Researcher: The target is AcrA, the membrane-fusion subunit of a multidrug efflux pump, from Actinomycetes. This sequence may cover just one domain: MVDLGSFFGWRVVVAPVRGTVSPADVAEGTLLPAGTPLGRVRSRREEVDVSAGYDGVLAEWLVQEGDLVDAGDPLARLYPEVSA

The starting design is a 72-residue minibinder: QELPFNMSPEEFERILQEIQEEMEEAEEEAEEAEEAGDAEALEAARRRVRALKRKMERWKKLRDWYLEALNQ

This is the structural model for those sequences.
Amino acid sequence: MVDLGSFFGWRVVVAPVRGTVSPADVAEGTLLPAGTPLGRVRSRREEVDVSAGYDGVLAEWLVQEGDLVDAGDPLARLYPEVSA
Amino acid sequence: QELPFNMSPEEFERILQEIQEEMEEAEEEAEEAEEAGDAEALEAARRRVRALKRKMERWKKLRDWYLEALNQ
């Protein structure tokens, strides 16, 4: 099974739960160390933080403040830092 | 953990079709809420339609990018 993100040099950050997204104030093009906060997804029952899973660059936001998302929905595209 | 984006063109079309179906359901809910005079339900249904339209746009962007990358 080929990792499409690795093949094309980018990956997708997905919502961990259904809810209302509050993206972090991170501009497209920003260098993101692993662990950088990218936002939260909140429902009546839970609030789950979302962060960058690896070093990279924020390529594109796919959501904005207040968007309702389902678990697995894409939130942002990242360009991971490729090991040289 | 970010999931690898590992999809076929058929999977994109399936997702987009499901979103379209959910949007139609939400539009029906809006019509029902409007007929019932239920302003809170109407606002919720219309917010859901907007959210689904935005979701469709997100998935279309990913599909278009994926297809462009395959052509390189």
């Amino acid at each position: 099974m080929v990792d499409l993100g690795s093949f094309f040099g980018w990956r997708v950050v997905v919502a961990p739960v259904r809810g209302t997204v509050s993206p972090a104030d991170v501009a497209e093009g920003t260098l993101l160390p692993a662990g950088t906060p990218l936002g939260r997804v909140r429902s009546r029952r839970e609030e789950v933080d979302v962060s960058a899973g690896y070093d990279g660059v924020l390529a594109e936001w796919l959501v904005q403040e207040g968007d309702l998302v389902d678990a697995g929905d894409p939130l942002a595209r990242l360009y991971p830092e490729v090991s040289a | 953990q970010e999931l690898p984006f590992n999809m076929s063109p058929e999977e994109f079309e399936r997702i987009l079709q499901e979103i379209q179906e959910e949007m139609e359901e939400a539009e029906e809910e809006a019509e029902e809420a409007e007929e019932a005079g239920d302003a809170e339900a109407l606002e919720a249904a219309r917010r859901r339609v907007r959210a689904l339209k935005r979701k469709m746009e997100r998935w279309k962007k990913l599909r278009d990018w994926y297809l462009e990358a395959l052509n390189q």

What is the site like?

Modeller: Its strands and loops present hydrophobic residues, including W10, V12 and P74, beside the acidic E60, D67, D70 and D73. The binder meets them with its N-terminal loop and second helix. All structures and effects here are computed rather than measured, with each outcome resting on how a structure prediction model rates the interface.

Researcher: What happens in the trial of E2K+K55G+A69R?

Modeller: It ranks far lower than the start, with no reliable placement. In the starting binder, E2 lies against target V13 and Y54, K55 forms salt bridges with target D70 and D73, and A69 touches target F8. The charge reversal, a glycine within the helix or the bulky arginine could each be responsible.

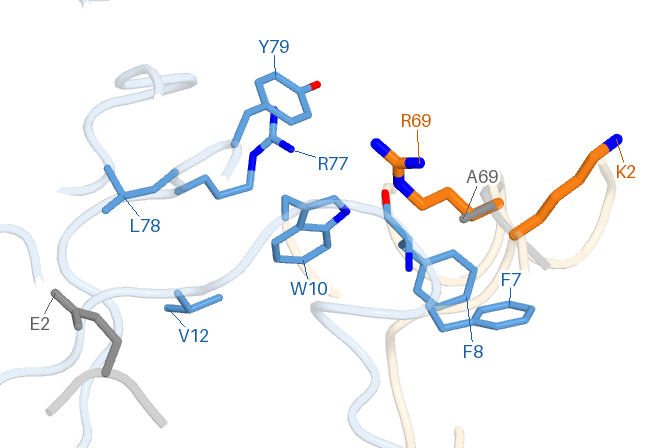
E2K and A69R are overlaid on the earlier pose, with old side chains gray, new ones orange and target residues, including F8, W10 and V12, blue. Only one of the repeated predictions is pictured each time, with dashes for its possible hydrogen bonds; only those that persist from model to model count as bonds in the text.

Researcher: What about M7A+L62F?

Modeller: Predicted affinity is about the same, so the parent sequence stays. Binder M7 only grazes the target to begin with. Phenylalanine at binder position 62 keeps target V12, P74 and R77 while trading W10 for the target's own L62, suggesting room for a ring. The binder's loop gains backbone hydrogen bonds, but some packing elsewhere goes.

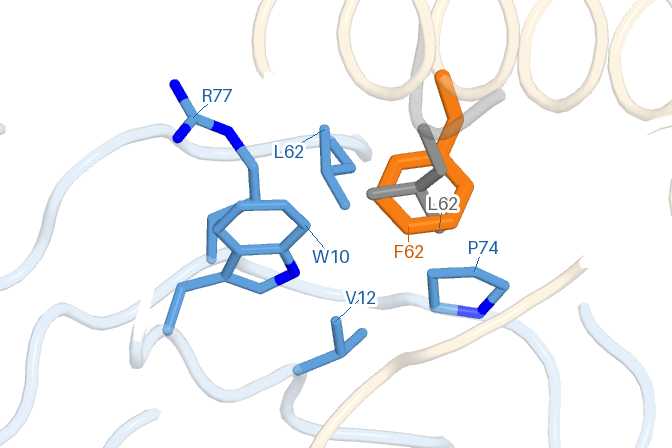
L62F is shown among target W10, V12, L62, P74 and R77.

Researcher: And P4Y+R58M?

Modeller: The modelled interface deteriorates, and the pose becomes uncertain. Binder P4 hardly reaches the target, whereas R58, on the second helix, pairs with target D67 and D73. Methionine is long but uncharged, a plausible cause, although the loop change may contribute.

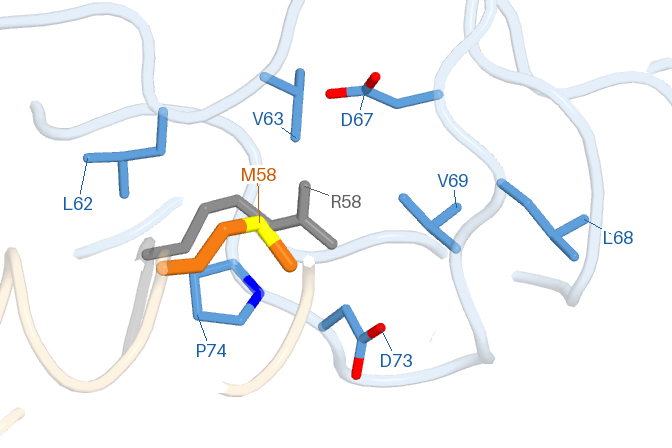
R58M appears with target L62, V63, D67 and D73.

Researcher: How does E2R+L62Q fare?

Modeller: It is expected to reduce affinity, and no dependable pose emerges. Binder position 2 again reverses its charge, while a polar amide replaces the leucine nestled against target W10, V12 and P74. Glutamine probably suits that greasy patch poorly, but the effects cannot be separated.

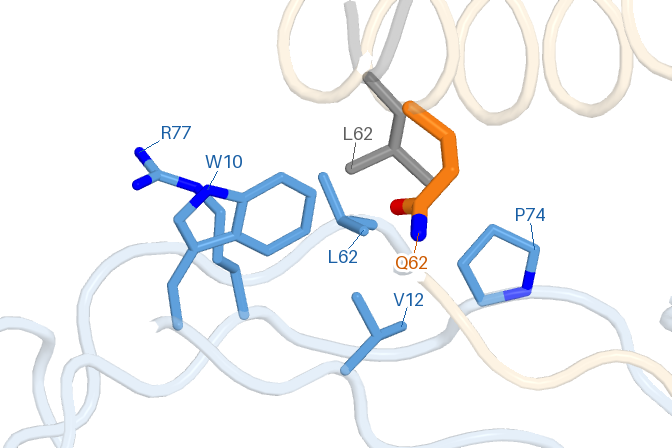
L62Q is drawn beside target W10, V12 and P74.

Researcher: What does K55H do alone?

Modeller: Predicted affinity is lower, with no settled placement. The binder's lysine reaches target D70 and D73 from the second helix. Histidine is shorter and mostly neutral, so this acidic loop seems to need reach, positive charge or both.

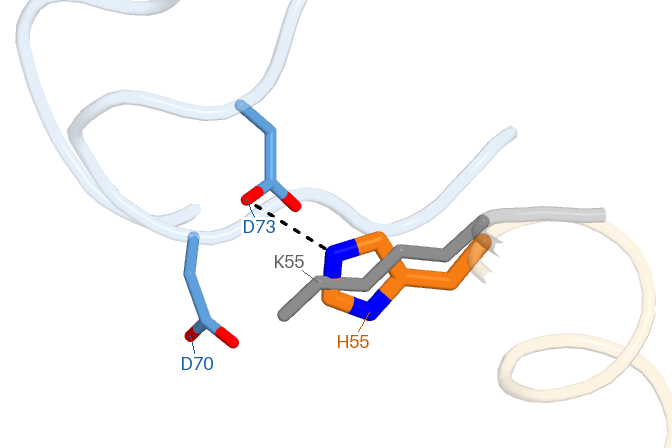
K55H is shown with target D70 and D73.

Researcher: What comes of F5P?

Modeller: The modelled interface improves, and this becomes the parent sequence. The binder's loop gives up phenylalanine packing against target L4, W10 and V12, and proline touches target V2 instead. Binder Q1 gains a backbone hydrogen bond to target V14. Proline restricts the backbone, which may help arrange the loop along the target strand.

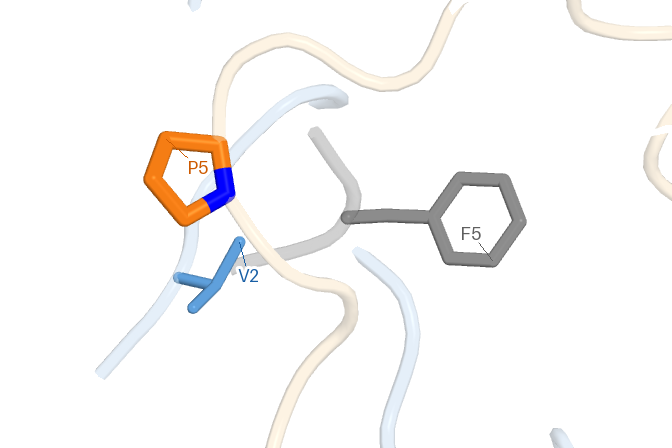
F5P appears near target V2, with the old binder overlaid on the new pose.

Researcher: How about R58W+L62Y+W65Y?

Modeller: It ranks about level with the parent sequence and is not kept. The pose shifts: binder W58 lacks arginine's salt bridges and lies against target W10, L62 and P74. Binder Y62 meets target F8 and W10, while position 65 moves from target W10 and R77 to F8. Aromatic packing and a new salt bridge from binder E40 to target R44 may offset the losses.

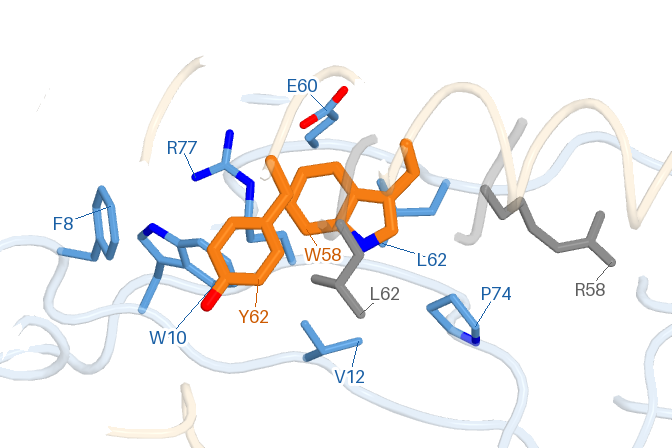
R58W and L62Y are drawn with target F8, W10, L62 and P74.

Researcher: And the trial of L3F+A51L?

Modeller: It is predicted to diminish binding. Phenylalanine at binder position 3 keeps target L4 and V12 but loses V14, and binder Q1 loses its backbone bond to that same valine. Binder position 51 touches target L68 either way. The ring may disturb the loop's fit, though neither change is tested alone.

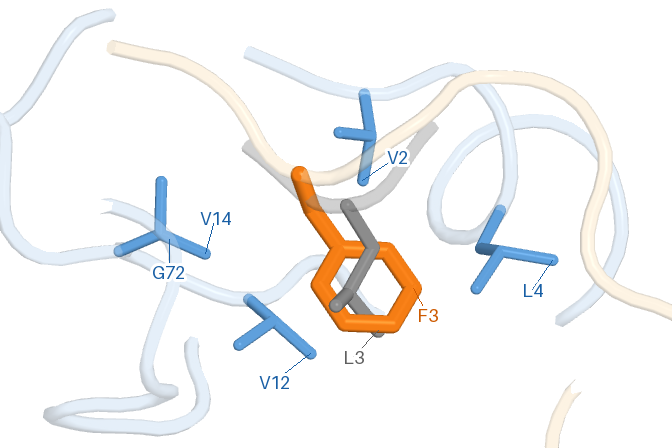
L3F is shown with target L4, V12 and V14.

Researcher: What does A39P do?

Modeller: Predicted affinity is essentially unchanged, and the parent sequence stays. Neither residue at this position in the binder's second helix makes lasting contact with the target. Proline usually disrupts helices, but any strain here seems to spare the interface.

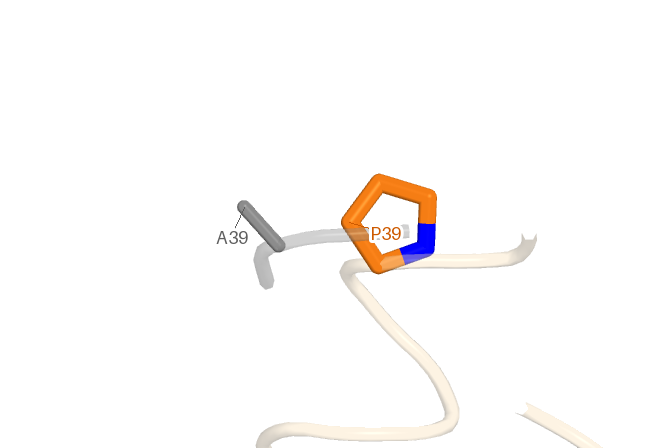
A39P is shown with no target residue close enough to draw.

Researcher: What about K55I+W59L?

Modeller: The modelled interface deteriorates sharply, leaving no trustworthy pose. Isoleucine cannot replace the salt bridge from binder K55 to target D70, and leucine offers less surface than the tryptophan resting on target P74. Both losses could matter.

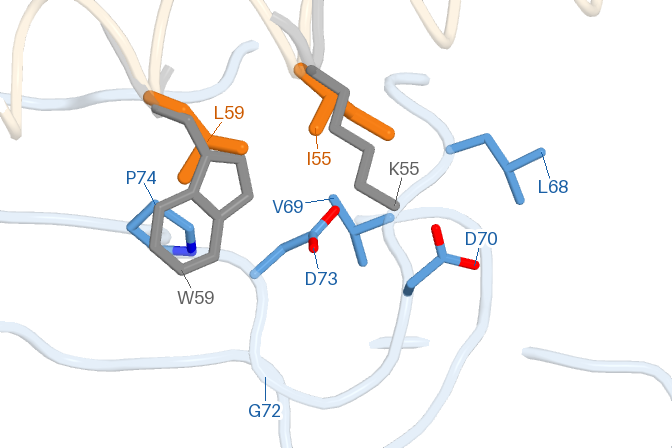
K55I and W59L are overlaid on the earlier pose near target D70, D73 and P74.

Researcher: And K55H+W65Q?

Modeller: This ranks far lower, and its placement is unresolved. Histidine at binder position 55 is already unfavorable alone. Glutamine also removes the broad ring that binder W65 sets against target W10 and R77, which probably adds to the cost.

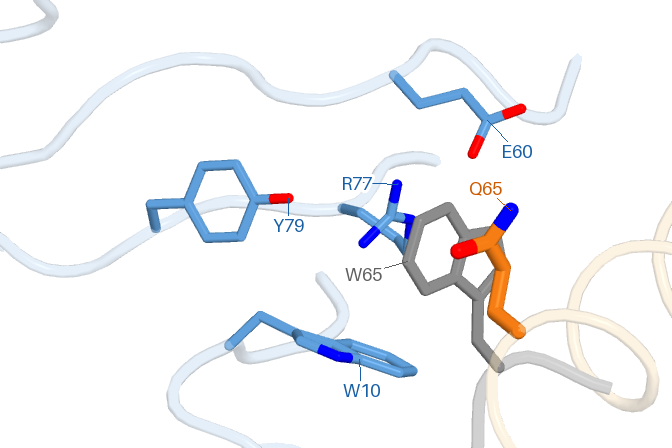
W65Q appears with target W10, E60, R77 and Y79.

Researcher: How does Q1N+K61R compare?

Modeller: It is expected to enhance affinity, and both changes enter the parent sequence. Binder N1 keeps the backbone bond to target V14 but loses contact with P16. Binder R61 retains the salt bridge to target E60 and adds packing against it. Meanwhile, binder E2 gains a hydrogen bond to target Y54, and binder L3 a backbone bond to target V12. The benefit could come from either change.

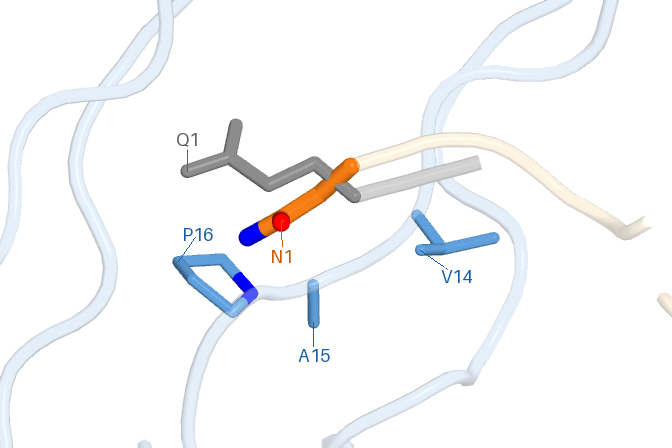
Q1N is drawn beside target V14, A15 and P16.

Researcher: What happens with L3I+R61N?

Modeller: Predicted affinity is lower. Binder I3 still touches target V12 and V14 but loses the backbone bond to V12. Binder N61 offers target E60 a neutral hydrogen bond in place of a salt bridge. Poorer strand pairing or the lost charge could explain it.

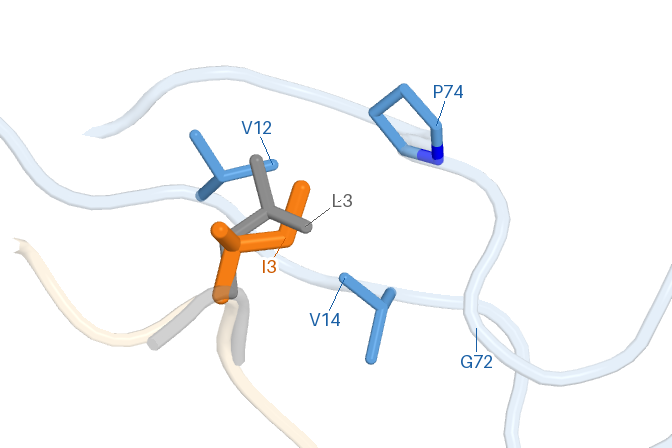
L3I is shown with target V12, V14, G72 and P74.

Researcher: And N1H+R54V+K55H?

Modeller: It is predicted to diminish binding greatly, with no clear pose. Binder N1 bonds through its backbone, which histidine could in principle also do. The likelier problem is removing binder R54 and K55, the positive partners of target D67, D70 and D73.

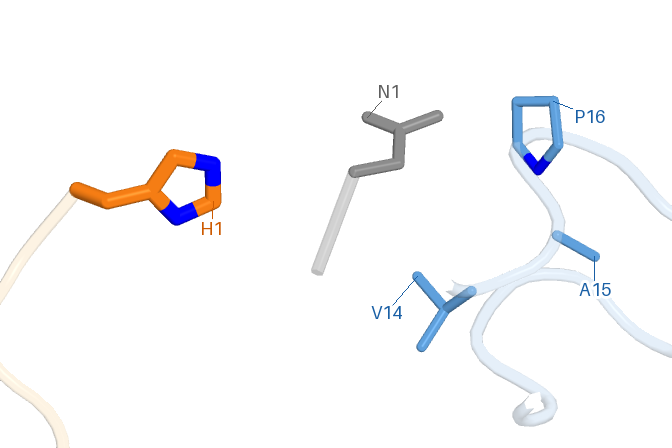
N1H is overlaid on the earlier pose beside target V14, A15 and P16.

Researcher: What about R58L+Y66F?

Modeller: It ranks much lower and cannot be placed reliably. Leucine cannot make binder R58's salt bridges to target D67 and D73, while Y66F removes just a hydroxyl from a ring touching target L4 and F8. I suspect the arginine, whose loss is tolerated only in the shifted, aromatic-rich variant, but this trial does not isolate it.

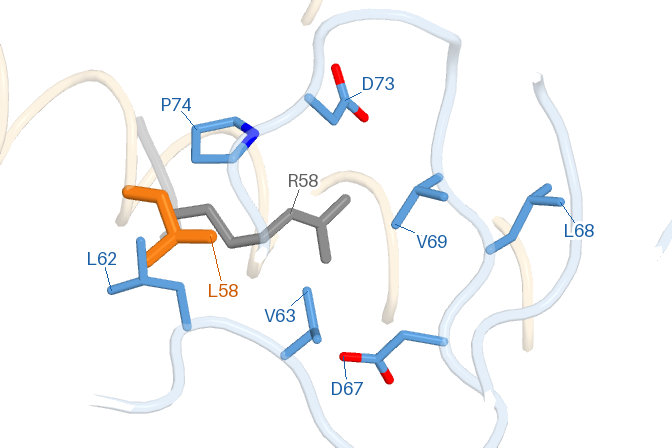
R58L appears with target L62, V63, D67 and D73.

Researcher: How does P9L+I19V fare?

Modeller: Predicted affinity is higher, and the pair is carried forward. Both positions lie in the binder's first helix, without persistent target contact before or after, so the contacts do not explain the gain. An effect on the binder's own fold is possible.

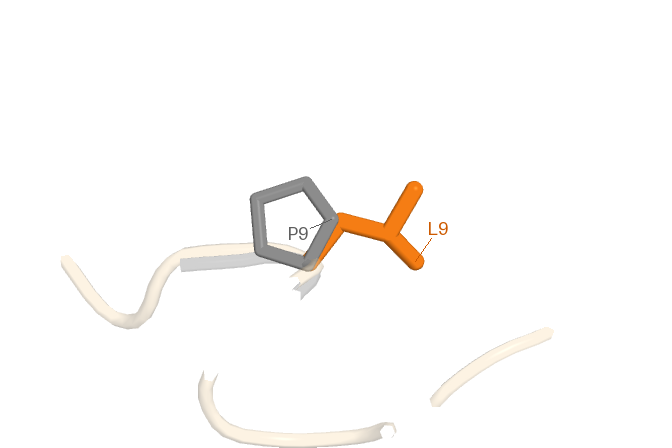
P9L is shown without any target residue in drawing range.

Researcher: What comes of R54I+R58I+A69F?

Modeller: It is expected to reduce affinity substantially, and the pose is undetermined. The binder's arginines pair with target D67, and R58 also with D73. Isoleucines would leave those carboxylates poorly matched. A large ring replacing the alanine beside target F8 may also contribute.

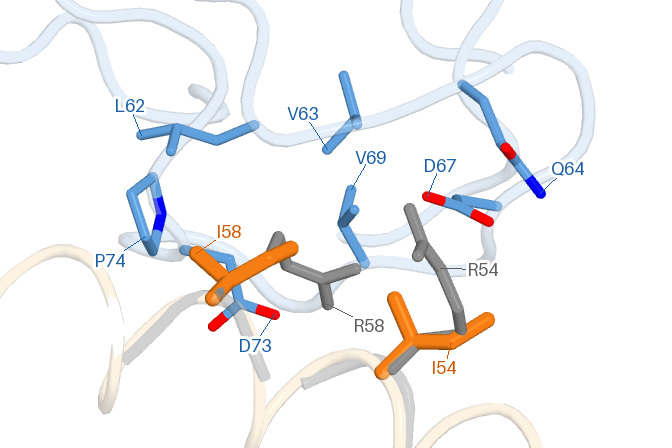
R54I and R58I are overlaid on the earlier pose near target Q64, D67 and D73.

Researcher: And R54Y+Q72V?

Modeller: The modelled interface deteriorates severely. Binder R54 lies against target Q64 and pairs with D67, whereas tyrosine merely brushes D67. Binder position 72 has no lasting target contact in either form, so the lost arginine is the likelier cause.

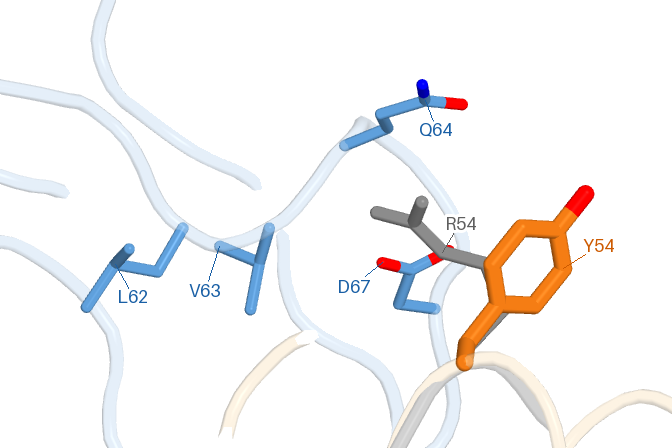
R54Y is drawn with target L62, V63, Q64 and D67.

Researcher: What does F12Y+W65F+A69M do?

Modeller: It is predicted to boost binding and becomes the parent sequence. Binder F65 preserves aromatic packing against target W10 and R77, despite losing tryptophan's hydrogen bond to target E60. Binder position 69 trades contact with target F8 for a light touch on W10, which binder Y12 now also grazes from the first helix. These contacts do not single out a cause.

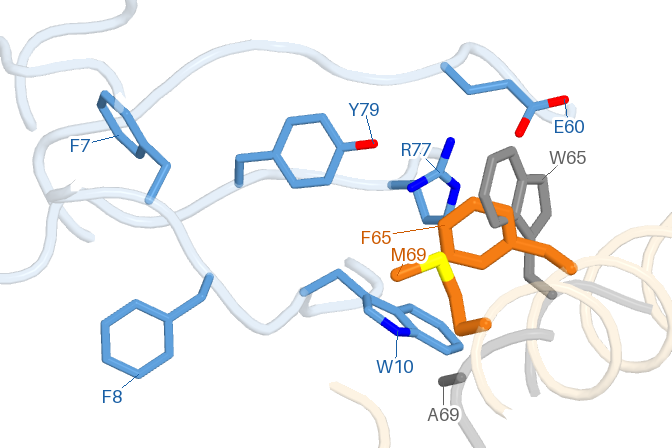
W65F and A69M appear with target F8, W10, E60 and R77.

Researcher: Which design ranks highest overall?

Modeller: The one carrying Q1N+F5P+P9L+F12Y+I19V+K61R+W65F+A69M. It ranks far above the start, and its interface is predicted with confidence. Its sequence is: NELPPNMSLEEYERILQEVQEEMEEAEEEAEEAEEAGDAEALEAARRRVRALKRKMERWKRLRDFYLEMLNQ

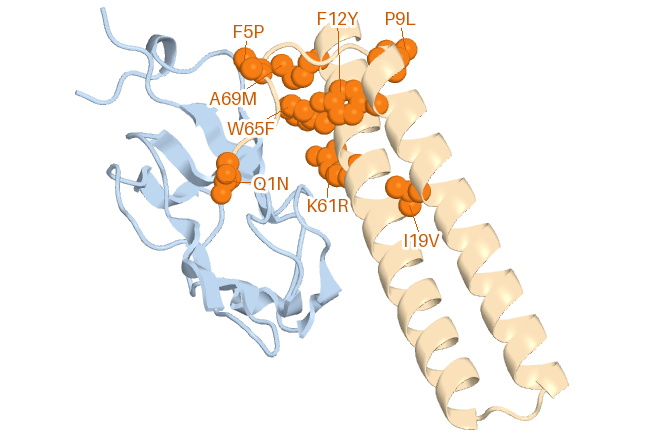
The whole final complex shows the target in pale blue and the binder in pale orange, with side chains that differ from the start as orange spheres.

Researcher: So what does this target want from a binder?

Modeller: The predictions favor long, positive side chains along one face of the second helix. Binder R54 serves target D67, K55 serves D70 and D73, R58 spans D67 and D73, and R61 pairs with E60.

Next to these, they favor hydrophobic packing: binder W59 on target P74, leucine or phenylalanine at binder position 62 against target V12 and P74, and an aromatic ring at binder position 65 against target W10 and R77. In the binder's loop, they favor proline at 5 and leucine at 3, with the backbone at positions 1 and 3 bonding to target V14 and V12.

Above all, they argue against neutral replacements at binder positions 54, 55 and 58. Only position 55 is tested alone, and tryptophan at 58 breaks even alongside other aromatic changes in a shifted pose. More tentatively, since these changes come in combinations, they disfavor a positive charge at binder position 2, phenylalanine or isoleucine at 3, asparagine at 61, and glutamine at 62 or 65.